# Side-chain edits in a nanobody against 7,8-dihydroneopterin aldolase

The starting design is a 123-residue nanobody with no reliably predicted position on its target, bacterial 7,8-dihydroneopterin aldolase. All structures and outcomes here are computed, and none comes from an assay.

Target sequence: MGVIRIHNMSFFGYHGVSQAEKEIGKRYTVDIELAYDTRKASVSDDLRDTINYEDVYRAVGELVTRNTFHLTETLAERIAQAVFETFEPVGLRVKVRKNNPPFPGNLDYIEIETTRGEI

Starting nanobody: QVQLQESGGGLVQAGGSLRLSCAASGRDSNLIIMGWFRQAPGKEREFVTAIFSNGGRTNYADSVKGRFTISRDNAKNTAYLQMNSLKPEDTAVYYCAGAYLGPGLSEEEAEYWGQGTQVTVSS

Computed backbone of the complex, before any changes:
Amino acid sequence: MGVIRIHNMSFFGYHGVSQAEKEIGKRYTVDIELAYDTRKASVSDDLRDTINYEDVYRAVGELVTRNTFHLTETLAERIAQAVFETFEPVGLRVKVRKNNPPFPGNLDYIEIETTRGEI
Amino acid sequence: QVQLQESGGGLVQAGGSLRLSCAASGRDSNLIIMGWFRQAPGKEREFVTAIFSNGGRTNYADSVKGRFTISRDNAKNTAYLQMNSLKPEDTAVYYCAGAYLGPGLSEEEAEYWGQGTQVTVSS
């Protein structure tokens, strides 16, 4: 059992409930961890038998940049669902960070974590 | 900004073979899922086959299993469809399609489409 970790994938997105969030946008950062069986890839030494992290990066980018959701939870769940269905890992962890959330508070970001499978 | 261009269509006798190519170009053209649909005259466009970027995961419509083989060359961003034992009912416009996401390639999941190439199988 092995894990690929992709850290701090950064994309600009237009998510949120307010009209300002949907028009102005925000930077979102995403972490992904994929657990998969490395035995087949280690025997073949073939990229076709592993999960291609460049493909994961592009898939996440499409979801963040080409959709508009009200909740960060929805974005995180959609990323998890799509990545799990597309790449079929044994387990998946997704963290989505919404930087500079729009409320009268003093914090850097809100982070939503969701998982699929065994991780 | 992904553009798909089919080639290799034409006229072939029943029982013959033909190989289609679909080249992807443009910004971020490394699609995760590539494949073909076809549309015969007067019919709805139907799924033919799809292949994932890892090369090992493929789907085929029942009507083409055993006769058609999809492959891809990720270095060239190109998918290939080898069509063997062609029948007159395989006559159609073949459309390349692609996507970044999903458990397969459906007409709803396809994000990019080629312009199509005609395949005509004479009896």
């Amino acid at each position: 059992m092995g894990v690929i970790r992709i850290h701090n994938m950064s994309f600009f997105g237009y998510h949120g409930v307010s009209q300002a969030e949907k028009e102005i946008g925000k930077r979102y950062t995403v972490d992904i961890e994929l657990a998969y069986d490395t035995r087949k890839a280690s025997v073949s030494d073939d990229l076709r038998d592993t999960i291609n992290y460049e493909d994961v990066y592009r898939a996440v980018g499409e979801l963040v940049t080409r959709n508009t959701f009200h909740l960060t939870e929805t974005l995180a769940e959609r990323i998890a669902q799509a990545v799990f269905e597309t790449f079929e890992p044994v387990g998946l962890r997704v963290k989505v960070r919404k930087n500079n959330p729009p409320f009268p508070g003093n914090l850097d970001y809100i982070e939503i974590e969701t998982t699929r499978g065994e991780i | 900004q992904v553009q798909l261009q089919e080639s290799g269509g034409g006229l072939v006798q029943a029982g013959g073979s033909l190989r289609l190519s679909c080249a992807a170009s443009g910004r971020d053209s490394n699609l995760i899922i590539m494949g073909w649909f076809r549309q015969a005259p007067g019919k709805e466009r139907e799924f033919v086959t799809a292949i994932f970027s890892n090369g090992g995961r493929t789907n085929y419509a029942d009507s083409v299993k055993g006769r058609f083989t999809i492959s891809r060359d990720n270095a060239k961003n190109t998918a290939y469809l080898q069509m063997n034992s062609l029948k007159p009912e395989d006559t159609a416009v073949y459309y390349c399609a692609g996507a970044y996401l999903g458990p397969g390639l459906s007409e709803e999941e396809a994000e990019y489409w080629g312009q199509g190439t005609q395949v005509t199988v004479s009896s």

Each candidate is made from the best design so far, the parent, and compared with it. Edited residues always belong to the nanobody, and numbering is sequential along each chain, with no antibody scheme applied.

1. For the I32R candidate, we would expect weaker binding than the parent's. The edit replaces a branched hydrocarbon in CDR1 with a long cation. Neither version settles on the target, so contacts cannot explain the difference.

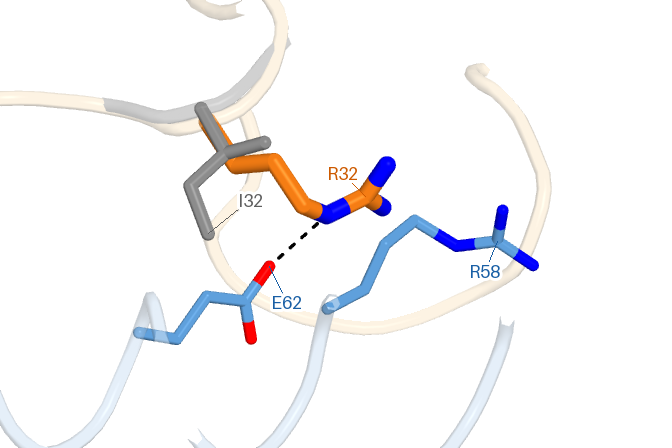
I32R near target R58 and E62, with the old binder laid onto the new pose; the old side chain is gray, the new one orange and target residues blue. Each close-up shows one of several predicted models, with close polar atoms joined by dashes; the text goes by what most predictions agree on, which may be fewer bonds.

2. The model suggests that N54L, Y100F and P103K together lower affinity. They remove an amide from CDR2, and a hydroxyl and a rigid ring from CDR3. The placement remains uncertain, and no single edit can be blamed.

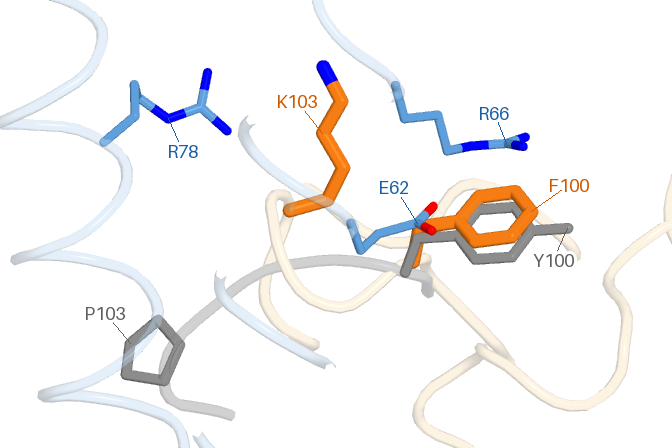
Y100F and P103K near target E62, R66 and R78, with the old binder laid onto the new pose.

3. L101Y is predicted to improve affinity greatly. The leucine version has no dependable placement, whereas the CDR3 tyrosine rests against A59, E62, L63 and A82, all in target helices. Its broad ring plausibly covers this largely nonpolar patch better and anchors the loop. This candidate becomes the parent.

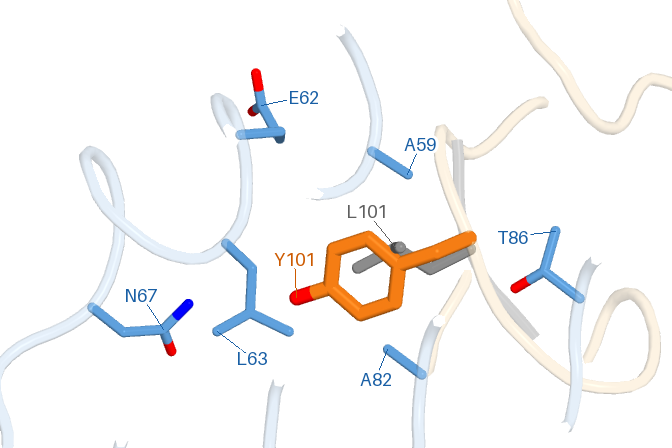
L101Y with target A59, E62, L63, N67, A82 and T86.

4. For G55R, E109T and E111F together, the computed result is tighter binding. In CDR2, the glycine has no lasting contact, while R55 lies against target D49 and I51, makes a backbone-to-backbone hydrogen bond with R48, and hydrogen-bonds to the backbone of F87 and E88. In CDR3, position 109 makes no stable contact before or after. F111 leans on target R66, giving up the glutamate's salt bridge to it but also ending a likely repulsion from E62.

Elsewhere, nanobody Y101 gains a hydrogen bond to target N67, N30 loses contact with target R58, and D28 comes near the similarly charged target E62. The gain cannot be divided among the edits, and all three are carried forward.

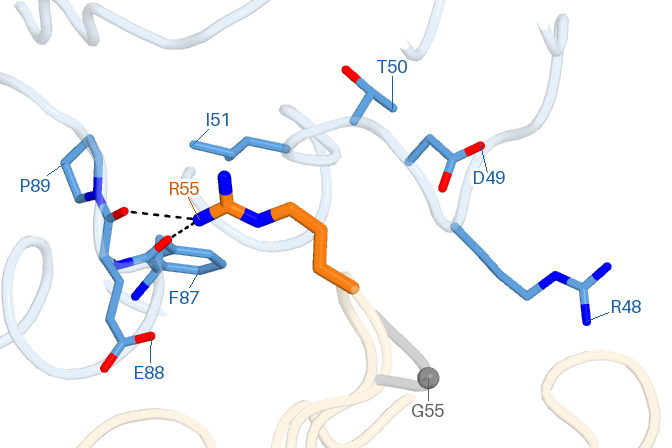
G55R with target R48, D49, I51, F87 and E88, with the old binder laid onto the new pose.

5. With R55I, Y100I and F111W, we would expect much weaker binding than the parent's. The edits alter the arginine's hydrogen-bond network and two aromatic contacts, those of Y100 with target R58 and E62 and of F111 with target R66. The candidate has no reliable placement, which leaves each edit's share unknown.

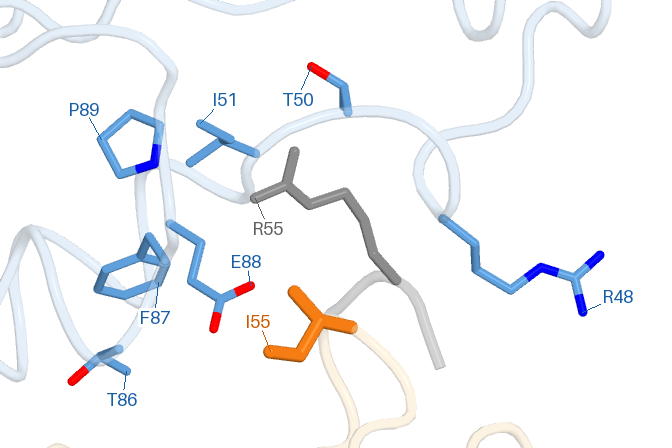
R55I with target R48, I51, F87 and E88.

6. The model suggests that Y100H leaves affinity lower than before. Histidine still lies against target R58 and E62, and nanobody F111 and Y112 even gain contacts with E62. The smaller, more polar ring may cover the two long side chains less well, but the contacts alone do not explain the decline.

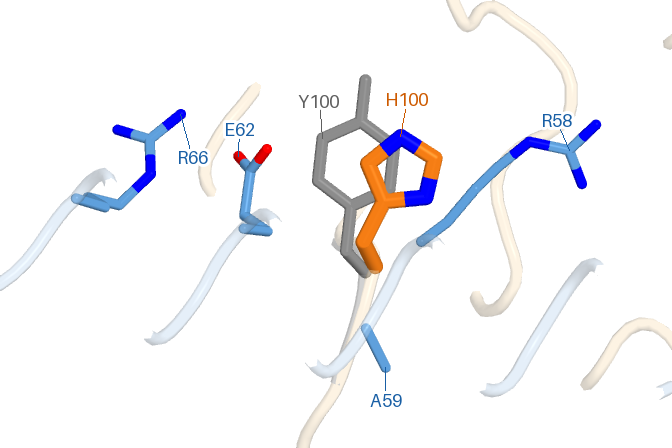
Y100H with target R58, A59, E62 and R66.

7. S53R, Y101V and P103S are together predicted to weaken affinity sharply. In the parent, S53 hydrogen-bonds to target D55, Y101 covers its helical patch and P103 touches target E85. The candidate cannot be placed with confidence. Losing the tyrosine is a plausible cause, given the effect of L101Y, although the other edits may contribute.

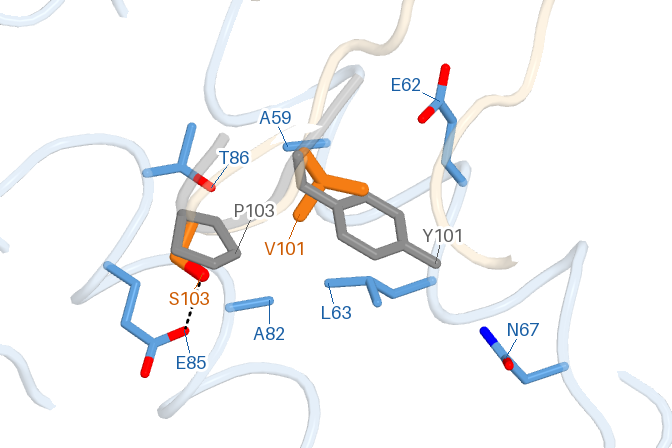
Y101V and P103S with target A59, E62, L63, N67, A82 and E85.

8. For S29A, computed binding is essentially unaltered. Neither residue at this CDR1 position keeps contact with the target, so the hydroxyl appears dispensable. The parent is retained.

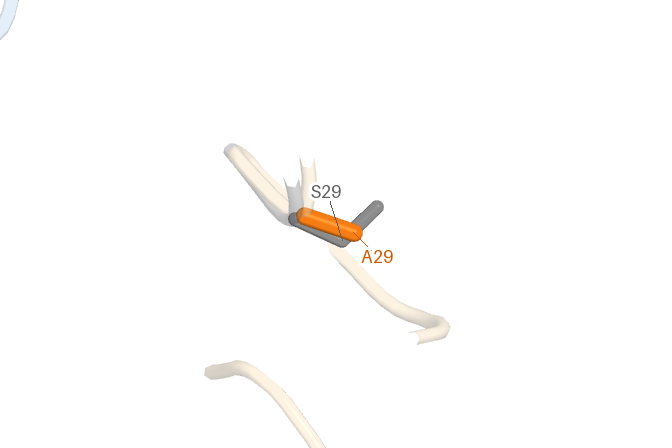
S29A, with no target residue close enough to be drawn.

9. For the candidate carrying D28E, I32L and F52R, we would expect binding far weaker than the parent's. In the parent, D28 forms a salt bridge with target R58, I32 rests on target D55 and R58, and F52 grazes target T86. Two edits are conservative and the third puts a charge in place of a ring, but with no trustworthy placement their effects cannot be separated.

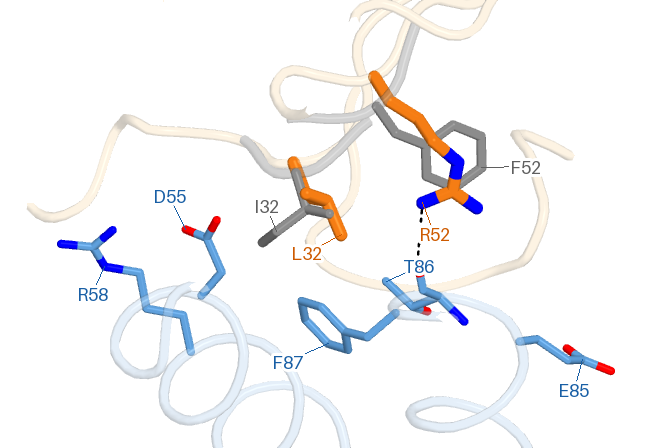
I32L and F52R with target D55, R58, E85, T86 and F87.

10. The model suggests that R55I alone leaves affinity much lower. Isoleucine touches only target E88, losing the arginine's hydrogen bonds and its contact with D49 and I51. Nanobody S53 also loses its bond to target D55, and R57 its packing against target E88, while new contacts with T86 and E62 apparently fail to compensate. The position seems to need arginine's reach and hydrogen-bond donors, which a short hydrocarbon cannot supply.

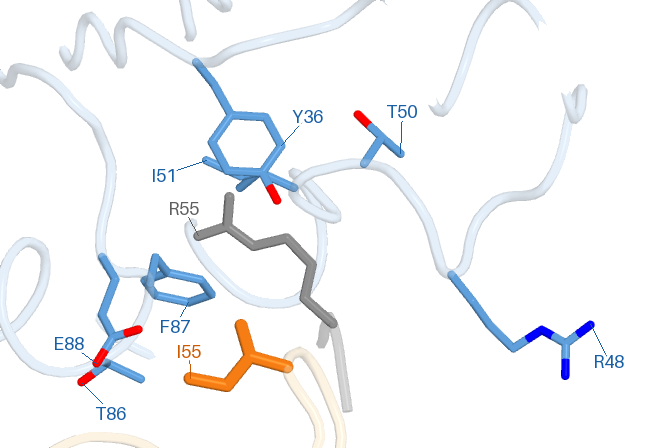
R55I with target R48, T50, I51, F87 and E88.

11. G102H is predicted to weaken affinity. Histidine keeps the glycine's backbone hydrogen bond to target T86, adds one to E85 and packs against both. However, nanobody P103 loses contact with target E85, and R55 with target I51. A side chain here may displace neighbors that already fit.

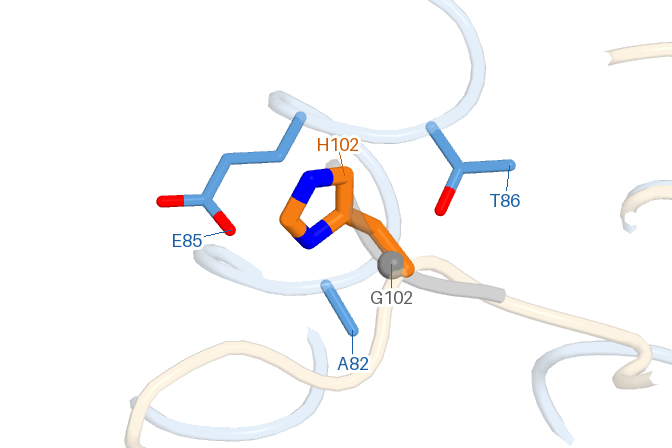
G102H with target A82, E85 and T86.

12. For I32H, N54W and P103R together, computed binding is far weaker. The edits replace I32 against target D55 and R58, P103 against target E85, and N54, which only brushes target R48, T50, T86 and F87. The placement becomes uncertain. Added bulk could crowd the interface, but no edit is isolated.

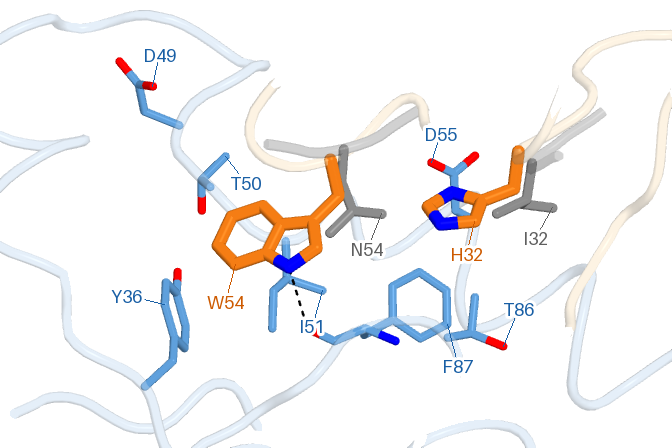
N54W and I32H with target D49, T50, I51, D55, T86 and F87.

13. With G102K, we would expect weaker binding than the parent's. Lysine keeps the backbone bond to target T86 and lies against E85 without forming a salt bridge. Nanobody E107 and Y112 gain contacts, but S53 loses its bond to target D55, and R55 its backbone bond to target R48. Both substitutions at 102 thus disturb CDR2 contacts, suggesting that glycine's small size or flexibility lets the two loops fit together on the target.

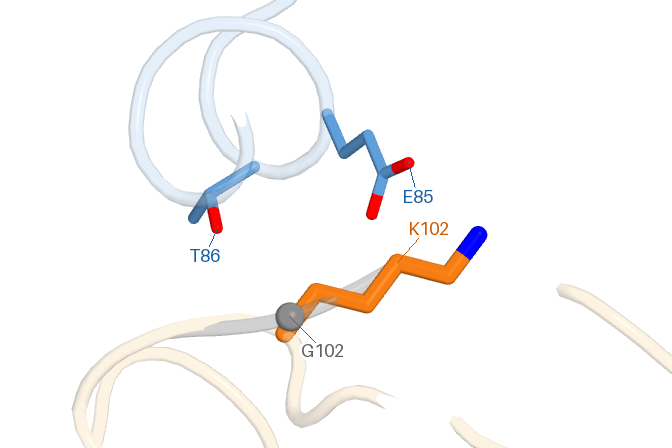
G102K with target E85 and T86.

14. The model suggests that P103T lowers affinity. Threonine touches target E85 as proline does, but nanobody Y101 loses its hydrogen bond to target N67 and gains contact with T86. Proline may therefore serve to hold CDR3 in a shape that positions the tyrosine.

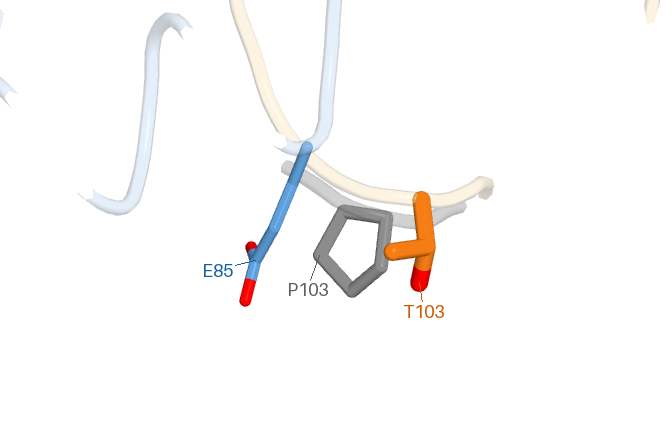
P103T with target E85.

15. D28R is predicted to improve affinity. The CDR1 aspartate pairs with target R58 but sits near the negative E62. Arginine forms a salt bridge with E62 and still packs against R58, although it brings positive charge close to R58 and R66. Its length may let it reach the acid while tolerating those cations. The edit is kept.

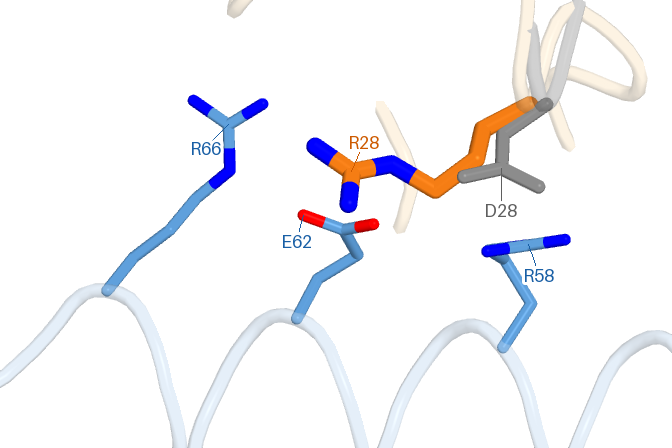
D28R with target R58, E62 and R66.

The best design overall carries D28R, G55R, L101Y, E109T and E111F. It has a confidently modelled interface and is predicted to bind far more strongly than the starting nanobody.

Final nanobody: QVQLQESGGGLVQAGGSLRLSCAASGRRSNLIIMGWFRQAPGKEREFVTAIFSNRGRTNYADSVKGRFTISRDNAKNTAYLQMNSLKPEDTAVYYCAGAYYGPGLSEETAFYWGQGTQVTVSS

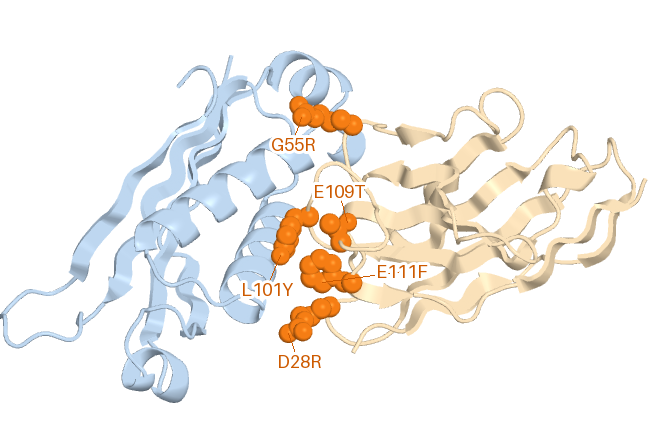
The final complex, with the target pale blue, the nanobody pale orange and side chains that differ from the start as orange spheres.

The predictions favor a binder that covers the target's helical surface and reaches the adjoining loops. The clearest preferences are for tyrosine at nanobody position 101, over target A59, E62, L63 and A82, and for arginine at 55, donating hydrogen bonds to the target backbone at F87 and E88. Along the charged stretch of target R58, E62 and R66, they favor arginine over aspartate at 28 and tyrosine over histidine at 100. Beside target E85 and T86, they favor glycine at 102 and proline at 103. Nanobody I32, S53, R57 and F111 also contact the target, though no single edit tests them within a settled interface.

The changes to avoid, on these predictions, are aliphatic replacements at 55 or 101, bulky side chains at 102, and loss of the proline at 103. A new local contact appears to be worth little when it costs established ones elsewhere.